# Fitting an antibody to a loop and a helix

A glycine-rich loop gives a binder little to grip. Much of what it offers is backbone, and any hydrogen bond made there has to compete with water. The site considered here, on a DUF1508 domain-containing protein from Campylobacter, pairs such a loop with a helix that mixes nonpolar and charged side chains. One antibody Fv has to suit both surfaces.

Target sequence: MAEFLIKDAKDGCKFDLLYDGHVLCTSEVYTSKAACKNGIESVAKNAALNKIEDQIAGGEKLNNPKFELYTDKADKVRFRLTASNGQIIAVSKDFEAKADALKVIELIVKQAAKAKIKEA

Starting Fv: VH: QVQLVQSGAEVKKPGASVKVSCKAFGYTFTYYAIHWVRQAPGQGLEWVGWINPYNGKTNYAQKFQGRVTMTRDTSISTAYMELSRLRSDDTAVYYCARENNNLFALDIWGQGTMVTVSS VL: DIQMTQSPSSVSASVGDRVTIACRASESVLRYLNWYQQRPGKAPQLLIYAASRLLSGVPSRFSGSGSGTDFTLTINSLQPEDFATYYCQQNFDYPFTFGGGTKLEIK

Modelled complex:
Amino acid sequence: MAEFLIKDAKDGCKFDLLYDGHVLCTSEVYTSKAACKNGIESVAKNAALNKIEDQIAGGEKLNNPKFELYTDKADKVRFRLTASNGQIIAVSKDFEAKADALKVIELIVKQAAKAKIKEA
Amino acid sequence: QVQLVQSGAEVKKPGASVKVSCKAFGYTFTYYAIHWVRQAPGQGLEWVGWINPYNGKTNYAQKFQGRVTMTRDTSISTAYMELSRLRSDDTAVYYCARENNNLFALDIWGQGTMVTVSS
Amino acid sequence: DIQMTQSPSSVSASVGDRVTIACRASESVLRYLNWYQQRPGKAPQLLIYAASRLLSGVPSRFSGSGSGTDFTLTINSLQPEDFATYYCQQNFDYPFTFGGGTKLEIK
């Protein structure tokens, strides 16, 4: 069961997208709950495009919005989702394998638009 | 025209090394990963690994770890695969192929380089 | 490693026939499944990516279907140039792995 959870954060609020209690992705901190709700709508809309730029082996840049699949400085796999203006609107945890990140992206693509919004 | 052109056939003795080149034409070399795939005579395709030509990062199949080195020279748009401590079961055609990361697929292939390892 | 199993290993068919080739992954690869054609003595060429998407310039008689673990390549109205070996390949997780190939021969 997928849901967006809005939480208090230092200097504002943020949201997680949860599936069966597991965090699929996390937003940056927003200044207000209204901004958080706008961010949730942006994630739902932009994730549904299912557009993935795989940066792990290199690659041609796609236009925003998109998922960016990449490796961090510790050689762990991560993804982030951008809005049309290039702003990062959601980020993942790290993963050991590309496949694990792709499975989470698939869940976000399928679930975000129908996820309910809940406030902590 | 987009293409990958590989170096010519090689004959090597067991224990030697071979270095195969793969030159890219008609596209921006650093934008696309180069994969290496081999095919023993009469057999199927086997993935060896990739190199990111922009930053030189590599990923090798475990089977080749410690024996394969992939490098590139961006000034001449060329990727290289070196395989060391050759044995007879390394006899194969070695292909380079470009990954189009937006397709998650190998969309352009070199013509192949036959490497024969015989005593 | 994700094993890719193709069936049949070979098939004989005539020009004009419809041929279906199966590919099974040992675990789900979602839609990250590609099909390549290799004519005798030539390098492989990409036909289909993302399970069902036809690469530009590939004839419409080729089609792909499936997701998860079970995939098919179908060739409608076989042409002389289609007699080749076909490979599936997953691009879901490293190491990338290919099926064992299906050799399509003229009857």
């Amino acid at each position: 069961m997928a849901e967006f959870l809005i939480k208090d954060a230092k200097d504002g609020c943020k949201f997680d997208l949860l599936y069966d209690g597991h965090v699929l992705c996390t937003s940056e901190v927003y200044t207000s709950k209204a901004a958080c709700k706008n961010g949730i709508e942006s994630v739902a809309k932009n994730a549904a495009l299912n557009k993935i730029e795989d940066q792990i082996a290199g690659g041609e840049k796609l236009n925003n919005p998109k998922f960016e699949l990449y490796t961090d400085k510790a050689d762990k796999v991560r993804f982030r989702l951008t809005a049309s203006n290039g702003q990062i609107i959601a980020v993942s945890k790290d993963f050991e394998a590309k496949a694990d990140a792709l499975k989470v992206i698939e869940l976000i693509v399928k679930q975000a638009a129908k996820a309910k919004i809940k406030e902590a | 025209q987009v293409q990958l052109v590989q170096s010519g056939a090689e004959v090597k003795k067991p224990g030697a090394s071979v270095k195969v080149s793969c030159k890219a034409f008609g596209y921006t070399f650093t934008y696309y990963a180069i994969h290496w795939v081999r095919q023993a005579p009469g057999q199927g395709l086997e993935w060896v690994g990739w190199i990111n030509p922009y930053n030189g990062k590599t990923n090798y199949a475990q089977k080749f770890q410690g024996r394969v080195t992939m490098t590139r020279d961006t000034s001449i748009s060329t990727a290289y695969m070196e395989l060391s401590r050759l044995r007879s079961d390394d006899t194969a055609v070695y292909y380079c192929a470009r990954e189009n990361n937006n397709l998650f697929a190998l969309d352009i292939w070199g013509q192949g380089t036959m490497v024969t390892v015989s005593s | 490693d994700i094993q890719m199993t193709q069936s049949p290993s070979s098939v004989s068919a005539s020009v004009g026939d419809r041929v279906t080739i199966a590919c099974r992954a040992s675990e789900s690869v979602l839609r990250y499944l590609n099909w390549y054609q290799q004519r005798p003595g030539k390098a492989p060429q990409l036909l289909i990516y993302a399970a069902s998407r036809l690469l530009s310039g590939v004839p419409s008689r080729f089609s792909g279907s499936g997701s998860g673990t079970d995939f098919t390549l179908t060739i409608n109205s076989l042409q002389p140039e289609d007699f080749a070996t076909y490979y599936c390949q997953q691009n879901f997780d490293y190491p990338f792995t290919f099926g064992g190939g299906t050799k399509l021969e003229i009857k």

HC and LC denote the antibody's heavy and light chains, with residues numbered sequentially along each. All structures here are computer models, and the effects on binding are predicted from them rather than measured. Each round makes one or two swaps in the running best and is compared against it.

## Around the edges of the site

Round 1 combines HC Y31W with LC Y94F. HC Tyr31 lies against target Gly59 and Glu60 and shares a backbone hydrogen bond with Gly59, while LC Tyr94 grazes target Ile56 and Lys98. The variant is predicted to bind far more weakly. It has no reliable bound arrangement, and either the larger indole or the missing hydroxyl could be responsible.

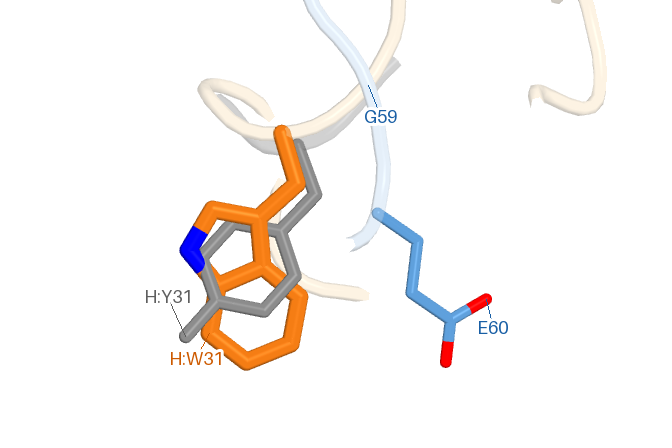
HC Y31W overlaid on the earlier pose near target Gly59 and Glu60, with the old side chain gray, the new one orange and target residues blue. Each close-up shows one of several predicted models, with close polar atoms joined by dashes; the text follows the consensus of the predictions, so the two can differ.

Round 2 pairs the same LC Y94F with LC R31K. LC Arg31 forms a salt bridge with target Glu106 and a hydrogen bond with target Asn50. The predicted effect is strongly negative, and the model cannot place the antibody with confidence. Lysine may be unable to span both partners, though the swap shared with round 1 is also a suspect.

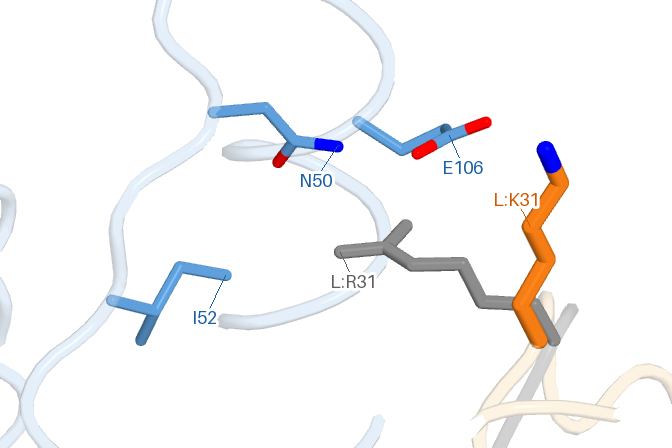
LC R31K overlaid on the earlier pose, with target Asn50, Ile52 and Glu106.

Round 3 makes one swap, HC N52V, where the asparagine rests on target Ala57. This is a much poorer predicted binder. Its contacts are uncertain, but a branched, nonpolar valine plausibly suits the loop's exposed backbone less well than an amide.

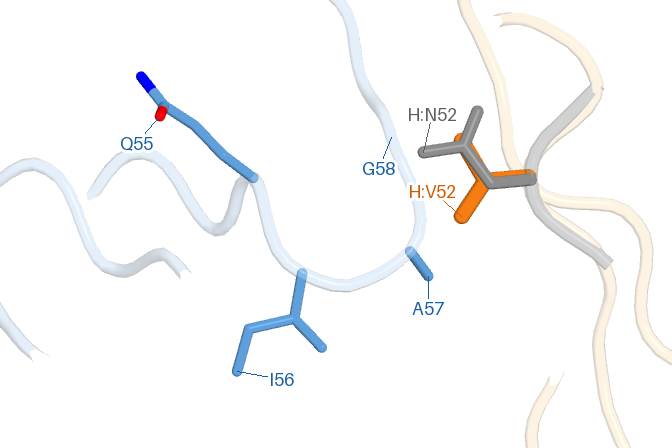
HC N52V overlaid on the earlier pose beside target Gln55 through Gly58.

## The heavy chain along the target loop

Round 4, still working from the start, tries HC N102R in CDR-H3, where the asparagine touches target Leu62. The variant is predicted to bind more tightly and becomes the running best. Arginine keeps that contact and adds a salt bridge to target Glu60. HC Thr30 and Tyr54 also engage target Gly59, while HC Phe104 loses touch with target Lys98. The likely advantage is a side chain long enough to lie against the leucine and still bring a positive charge to the acid.

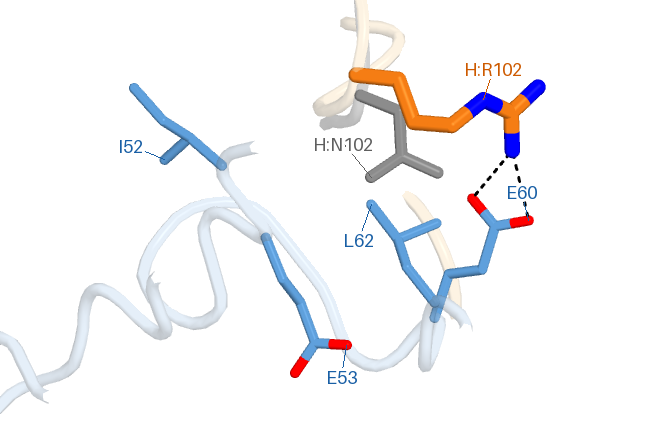
HC N102R with target Ile52, Glu53, Glu60 and Leu62.

Round 5 introduces two tryptophans, HC F104W and LC F96W. HC Phe104 sits against target Ile52 and Asp54, whereas LC Phe96 has no consistent target contact. The pair comes out far behind in the prediction. No dependable pose emerges, so crowding by either larger ring is only a guess.

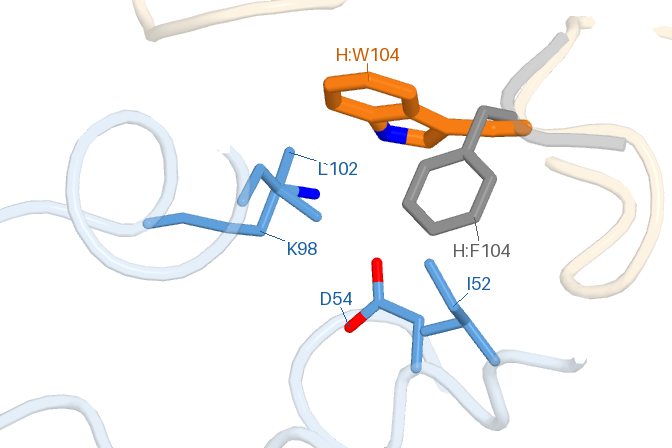
HC F104W overlaid on the earlier pose among target Ile52, Asp54, Lys98 and Leu102.

Round 6 makes HC Y31D and HC N101T. The tyrosine covers target Glu60 and bonds through its backbone to Gly59, and the asparagine hydrogen-bonds to the backbone of target Asp54. Predicted binding is far weaker, with the complex left unresolved. Aspartate could be repelled by Glu60, and threonine may be too short to reach the asparagine's partner.

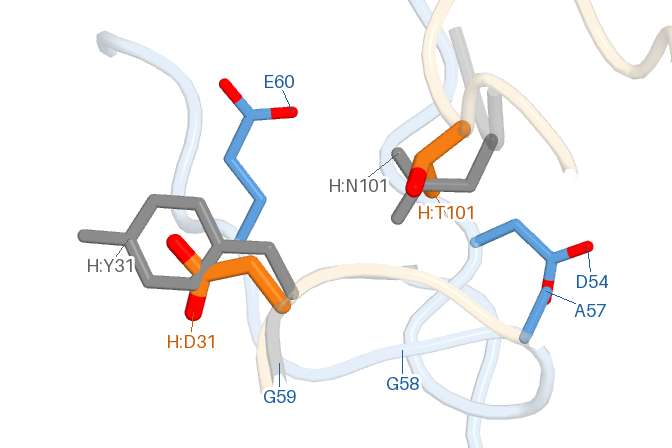
HC N101T and Y31D overlaid on the earlier pose, with target Asp54 and Ala57 through Glu60.

## CDR-L3 and the helix

Round 7 joins HC Y32T to LC F92Y. HC Tyr32 both touches and hydrogen-bonds to target Glu60, while LC Phe92 lies across Ala99, Leu102 and Lys103 of the target helix. The result is a far poorer predicted binder whose placement is uncertain. Threonine may fall short of Glu60, or the added hydroxyl may sit badly on a largely nonpolar patch.

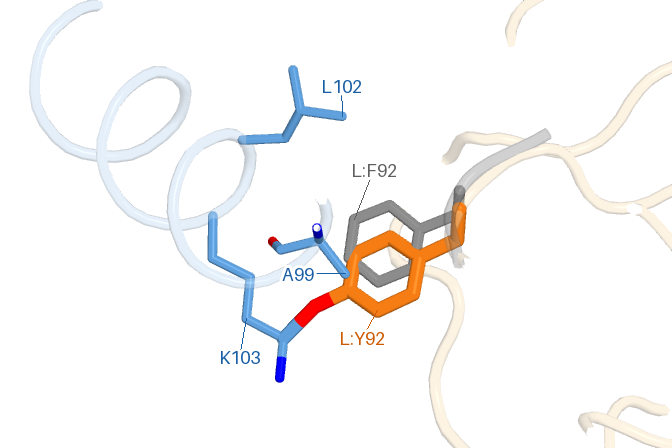
LC F92Y beside target Ala99, Leu102 and Lys103.

Round 8 changes the same phenylalanine with LC F92L and adds LC N91S, at a position without a stable target contact. This variant comes out ahead in the prediction, and both swaps join HC Arg102 in the running best. Leucine keeps target Ala99 and Leu102 but gives up Lys103, and the serine finds no steady partner. Nearby, LC Tyr94 now leans on target Lys98 and hydrogen-bonds to it. Smaller side chains may let CDR-L3 settle against the helix, although neither swap can be credited alone.

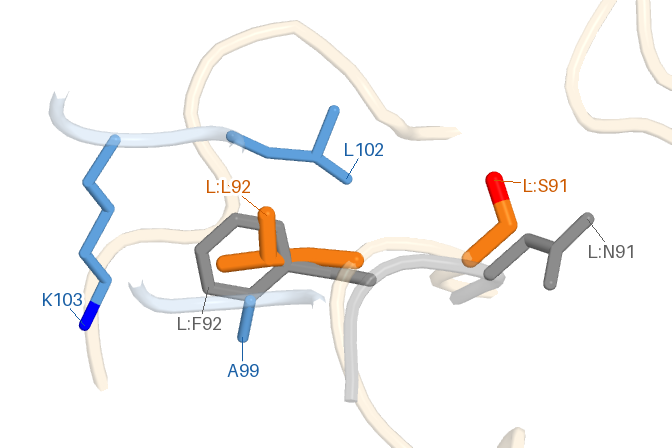
LC F92L and N91S with target Ala99, Leu102 and Lys103.

## Around target Glu60 and Asp54

Round 9 tests HC Y31L by itself, replacing the ring that covers target Glu60. The predicted effect is negative. Leucine retains the backbone hydrogen bond to target Gly59 but rests on that glycine instead of Glu60. HC Thr30 and Tyr54 lose their hold on Gly59, while HC Asn101 gains contact with it. The tyrosine ring thus seems to help position its neighbors along the loop.

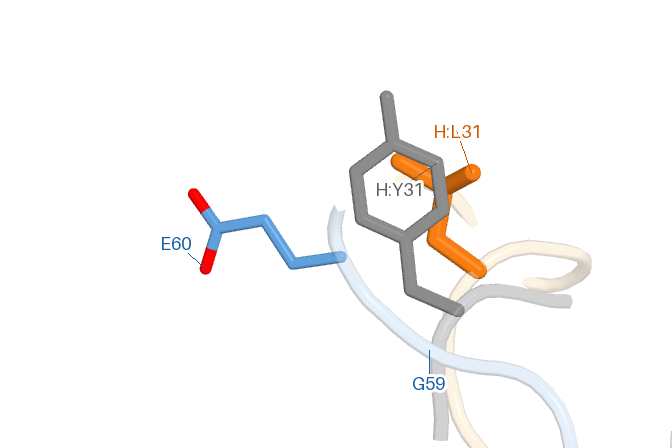
HC Y31L next to target Gly59 and Glu60.

Round 10 repeats HC Y31L and adds HC R102G, at the arginine that reaches target Glu60 and Leu62. It too is predicted to bind more weakly than the running best. The same Gly59 contacts disappear, and glycine only skims target Ile52 and Leu62. The salt bridge is gone, but HC Asn101 gains a hydrogen bond to the Glu60 backbone, perhaps in partial compensation. Since Y31L is unfavorable alone, the glycine's share is unclear.

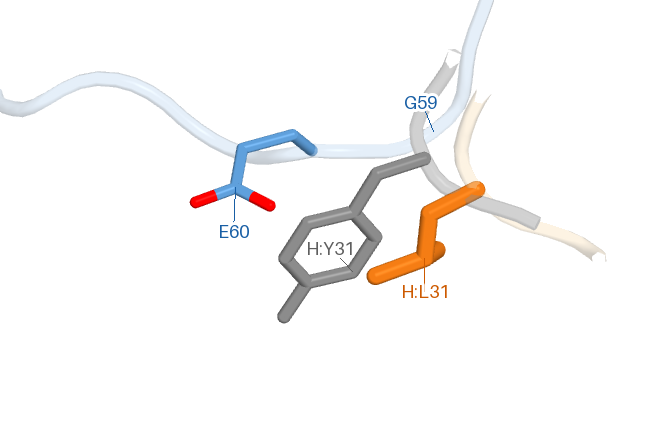
HC Y31L in the round 10 variant, with target Gly59 and Glu60.

Round 11 applies HC N101G and HC F104I. The asparagine bonds to the backbone of target Asp54, and the phenylalanine spans target Ile52, Asp54 and Leu102. The variant falls far behind in the prediction. Glycine merely brushes Ile52, isoleucine makes no lasting contact, and HC Tyr32 loses its hydrogen bond to Glu60. Together the swaps probably remove much of CDR-H3's footing between loop and helix.

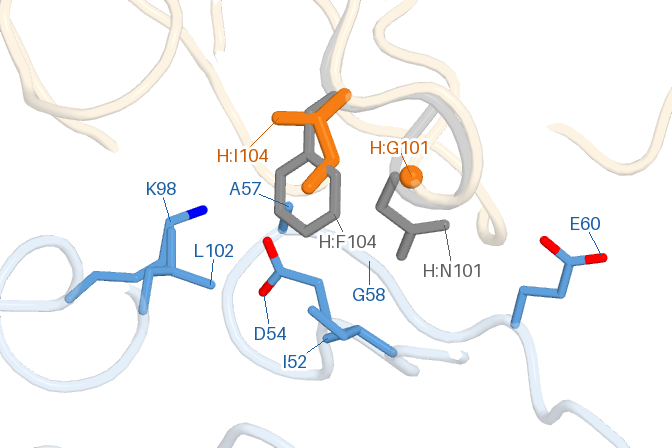
HC N101G and F104I with target residues including Ile52, Asp54, Glu60 and Leu102.

Round 12 adds two positive charges through HC Y32R and LC D93K. HC Tyr32 hydrogen-bonds to target Glu60, and LC Asp93 touches target Ala99. Predicted binding is about the same, so the running best stands. The lysine still touches Ala99. HC Arg32 forms a salt bridge with Glu60 and HC Tyr31 gains a backbone bond there, but HC Arg102 loses its own bridge. One arginine appears simply to take over from the other.

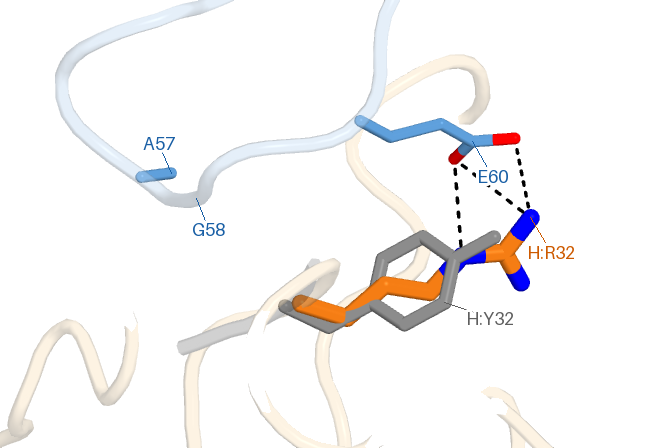
HC Y32R with target Ala57, Gly58 and Glu60.

Round 13 tries HC R102F, putting an aromatic ring at the position that meets target Glu60 and Leu62. This is a poorer predicted binder. The ring lies instead against target Lys51, Ile52, Glu53 and Lys61. Other heavy-chain contacts form along the loop, but HC Tyr31 and Tyr32 both let go of Glu60. The new packing apparently cannot repay the loss of the interactions around that glutamate.

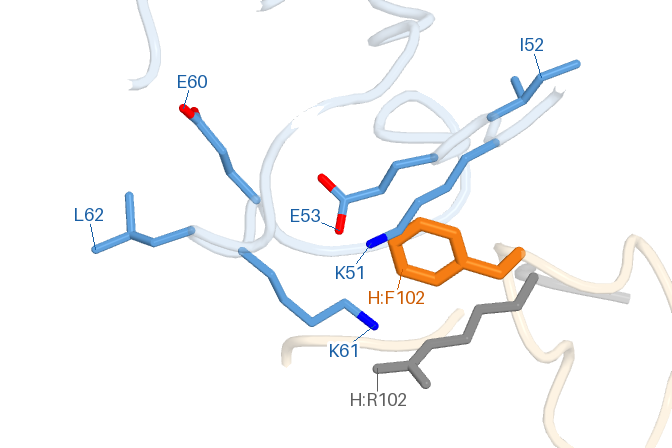
HC R102F among target Lys51 through Glu53 and Glu60 through Leu62.

## The light-chain rim and the loop backbone

Round 14 makes LC R31S and LC D93A. In the running best, LC Arg31 no longer has a steady target partner, and LC Asp93 sits against target Ala99. The variant is predicted to bind more tightly, and both swaps are carried forward. Contacts do not explain the gain, since serine has no regular partner and alanine hardly reaches Ala99. One possibility is that unpaired charges near the interface cost more in lost hydration than they return.

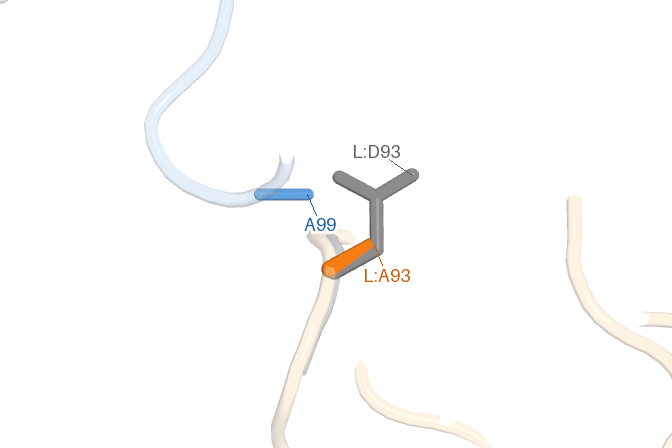
LC D93A beside target Ala99.

Round 15 enlarges two alanines with HC A33F and LC A93M. HC Ala33 nestles against target Ala57, their backbones hydrogen-bonded, while LC Ala93 grazes target Ala99. The predicted effect is strongly negative, and no trustworthy pose results. A phenyl ring may not fit where the backbones approach so closely, though methionine could also contribute.

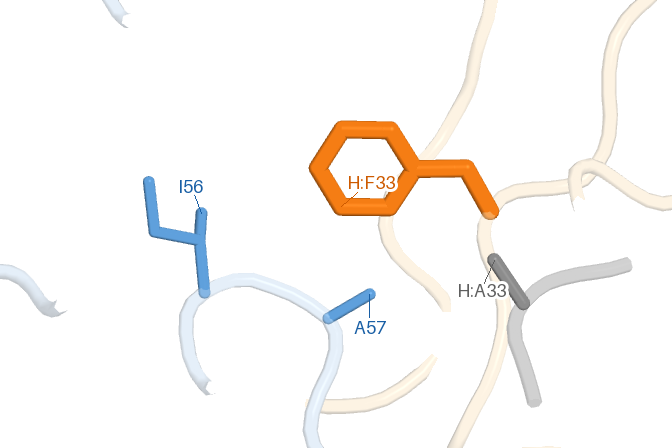
HC A33F overlaid on the running best's site, with target Ile56 and Ala57.

Round 16 combines HC N52Q with LC Y32I. HC Asn52 now hydrogen-bonds to the backbone of target Ile56, and LC Tyr32 presses on target Leu102. The variant is predicted to bind much more weakly. Glutamine preserves the bond, but isoleucine scarcely meets Leu102, which LC Leu30 now touches. HC Thr30 and Tyr54 lose target Gly59, and HC Tyr32 no longer lies against Glu60. The longer amide may displace the loop, while the missing ring may loosen the fit on the helix.

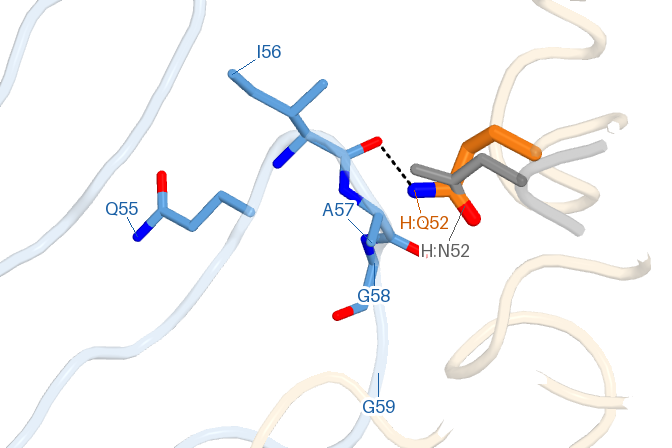
HC N52Q alongside target Gln55 through Gly59.

Round 17 tries LC S31A and LC A93E. The serine has no settled target contact, and the alanine lightly touches target Ala99. This pair comes out behind in the prediction. The contacts are essentially unchanged and offer no explanation, although a penalty for an unpaired acid at LC 93 would agree with round 14.

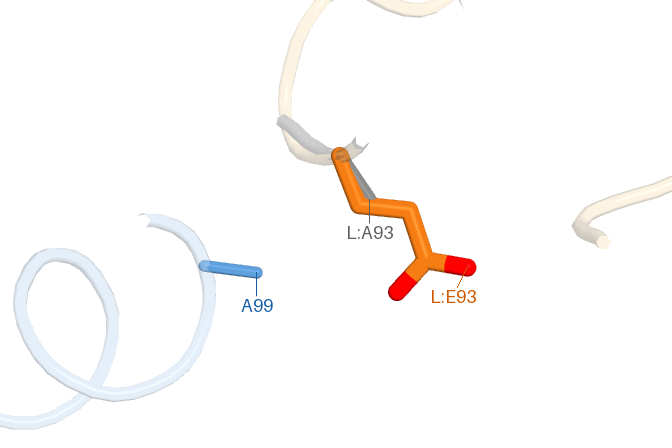
LC A93E beside target Ala99.

## The whole interface

The best design of the series is the round 14 variant, carrying HC N102R and LC R31S, N91S, F92L and D93A. It is predicted to bind far more tightly than the start, and its interface is modelled with confidence.

Its sequence: VH: QVQLVQSGAEVKKPGASVKVSCKAFGYTFTYYAIHWVRQAPGQGLEWVGWINPYNGKTNYAQKFQGRVTMTRDTSISTAYMELSRLRSDDTAVYYCARENNRLFALDIWGQGTMVTVSS VL: DIQMTQSPSSVSASVGDRVTIACRASESVLSYLNWYQQRPGKAPQLLIYAASRLLSGVPSRFSGSGSGTDFTLTINSLQPEDFATYYCQQSLAYPFTFGGGTKLEIK

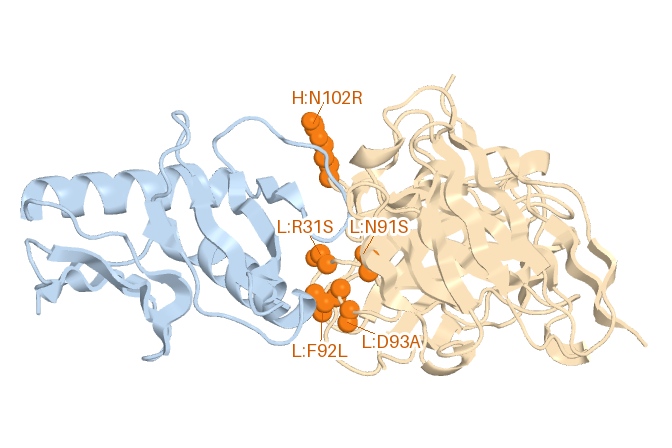
The whole final complex, with the target pale blue, the binder pale orange and side chains that differ from the start as orange spheres.

Along the target loop, the predictions favor close backbone pairing, with a small alanine at HC 33 against Ala57 and a short amide at HC 52 beside Ile56. Target Glu60 is well served by tyrosines at HC 31 and 32 and a long, positive arginine at HC 102. Single swaps support the choices at HC 31, 52 and 102, while the rest depend on paired swaps and modelled contacts.

Toward the helix, the predictions favor nonpolar cover for target Leu102 from HC Phe104, LC Tyr32 and LC Leu92, along with LC Tyr94 hydrogen-bonding to target Lys98. Small, neutral residues suit LC 31 and 93. The changes to avoid appear to be extra bulk at the close contacts, trimming HC 101 and 104 together, an unpaired acid at LC 93, and trading the polar interactions at Glu60 for hydrophobic packing.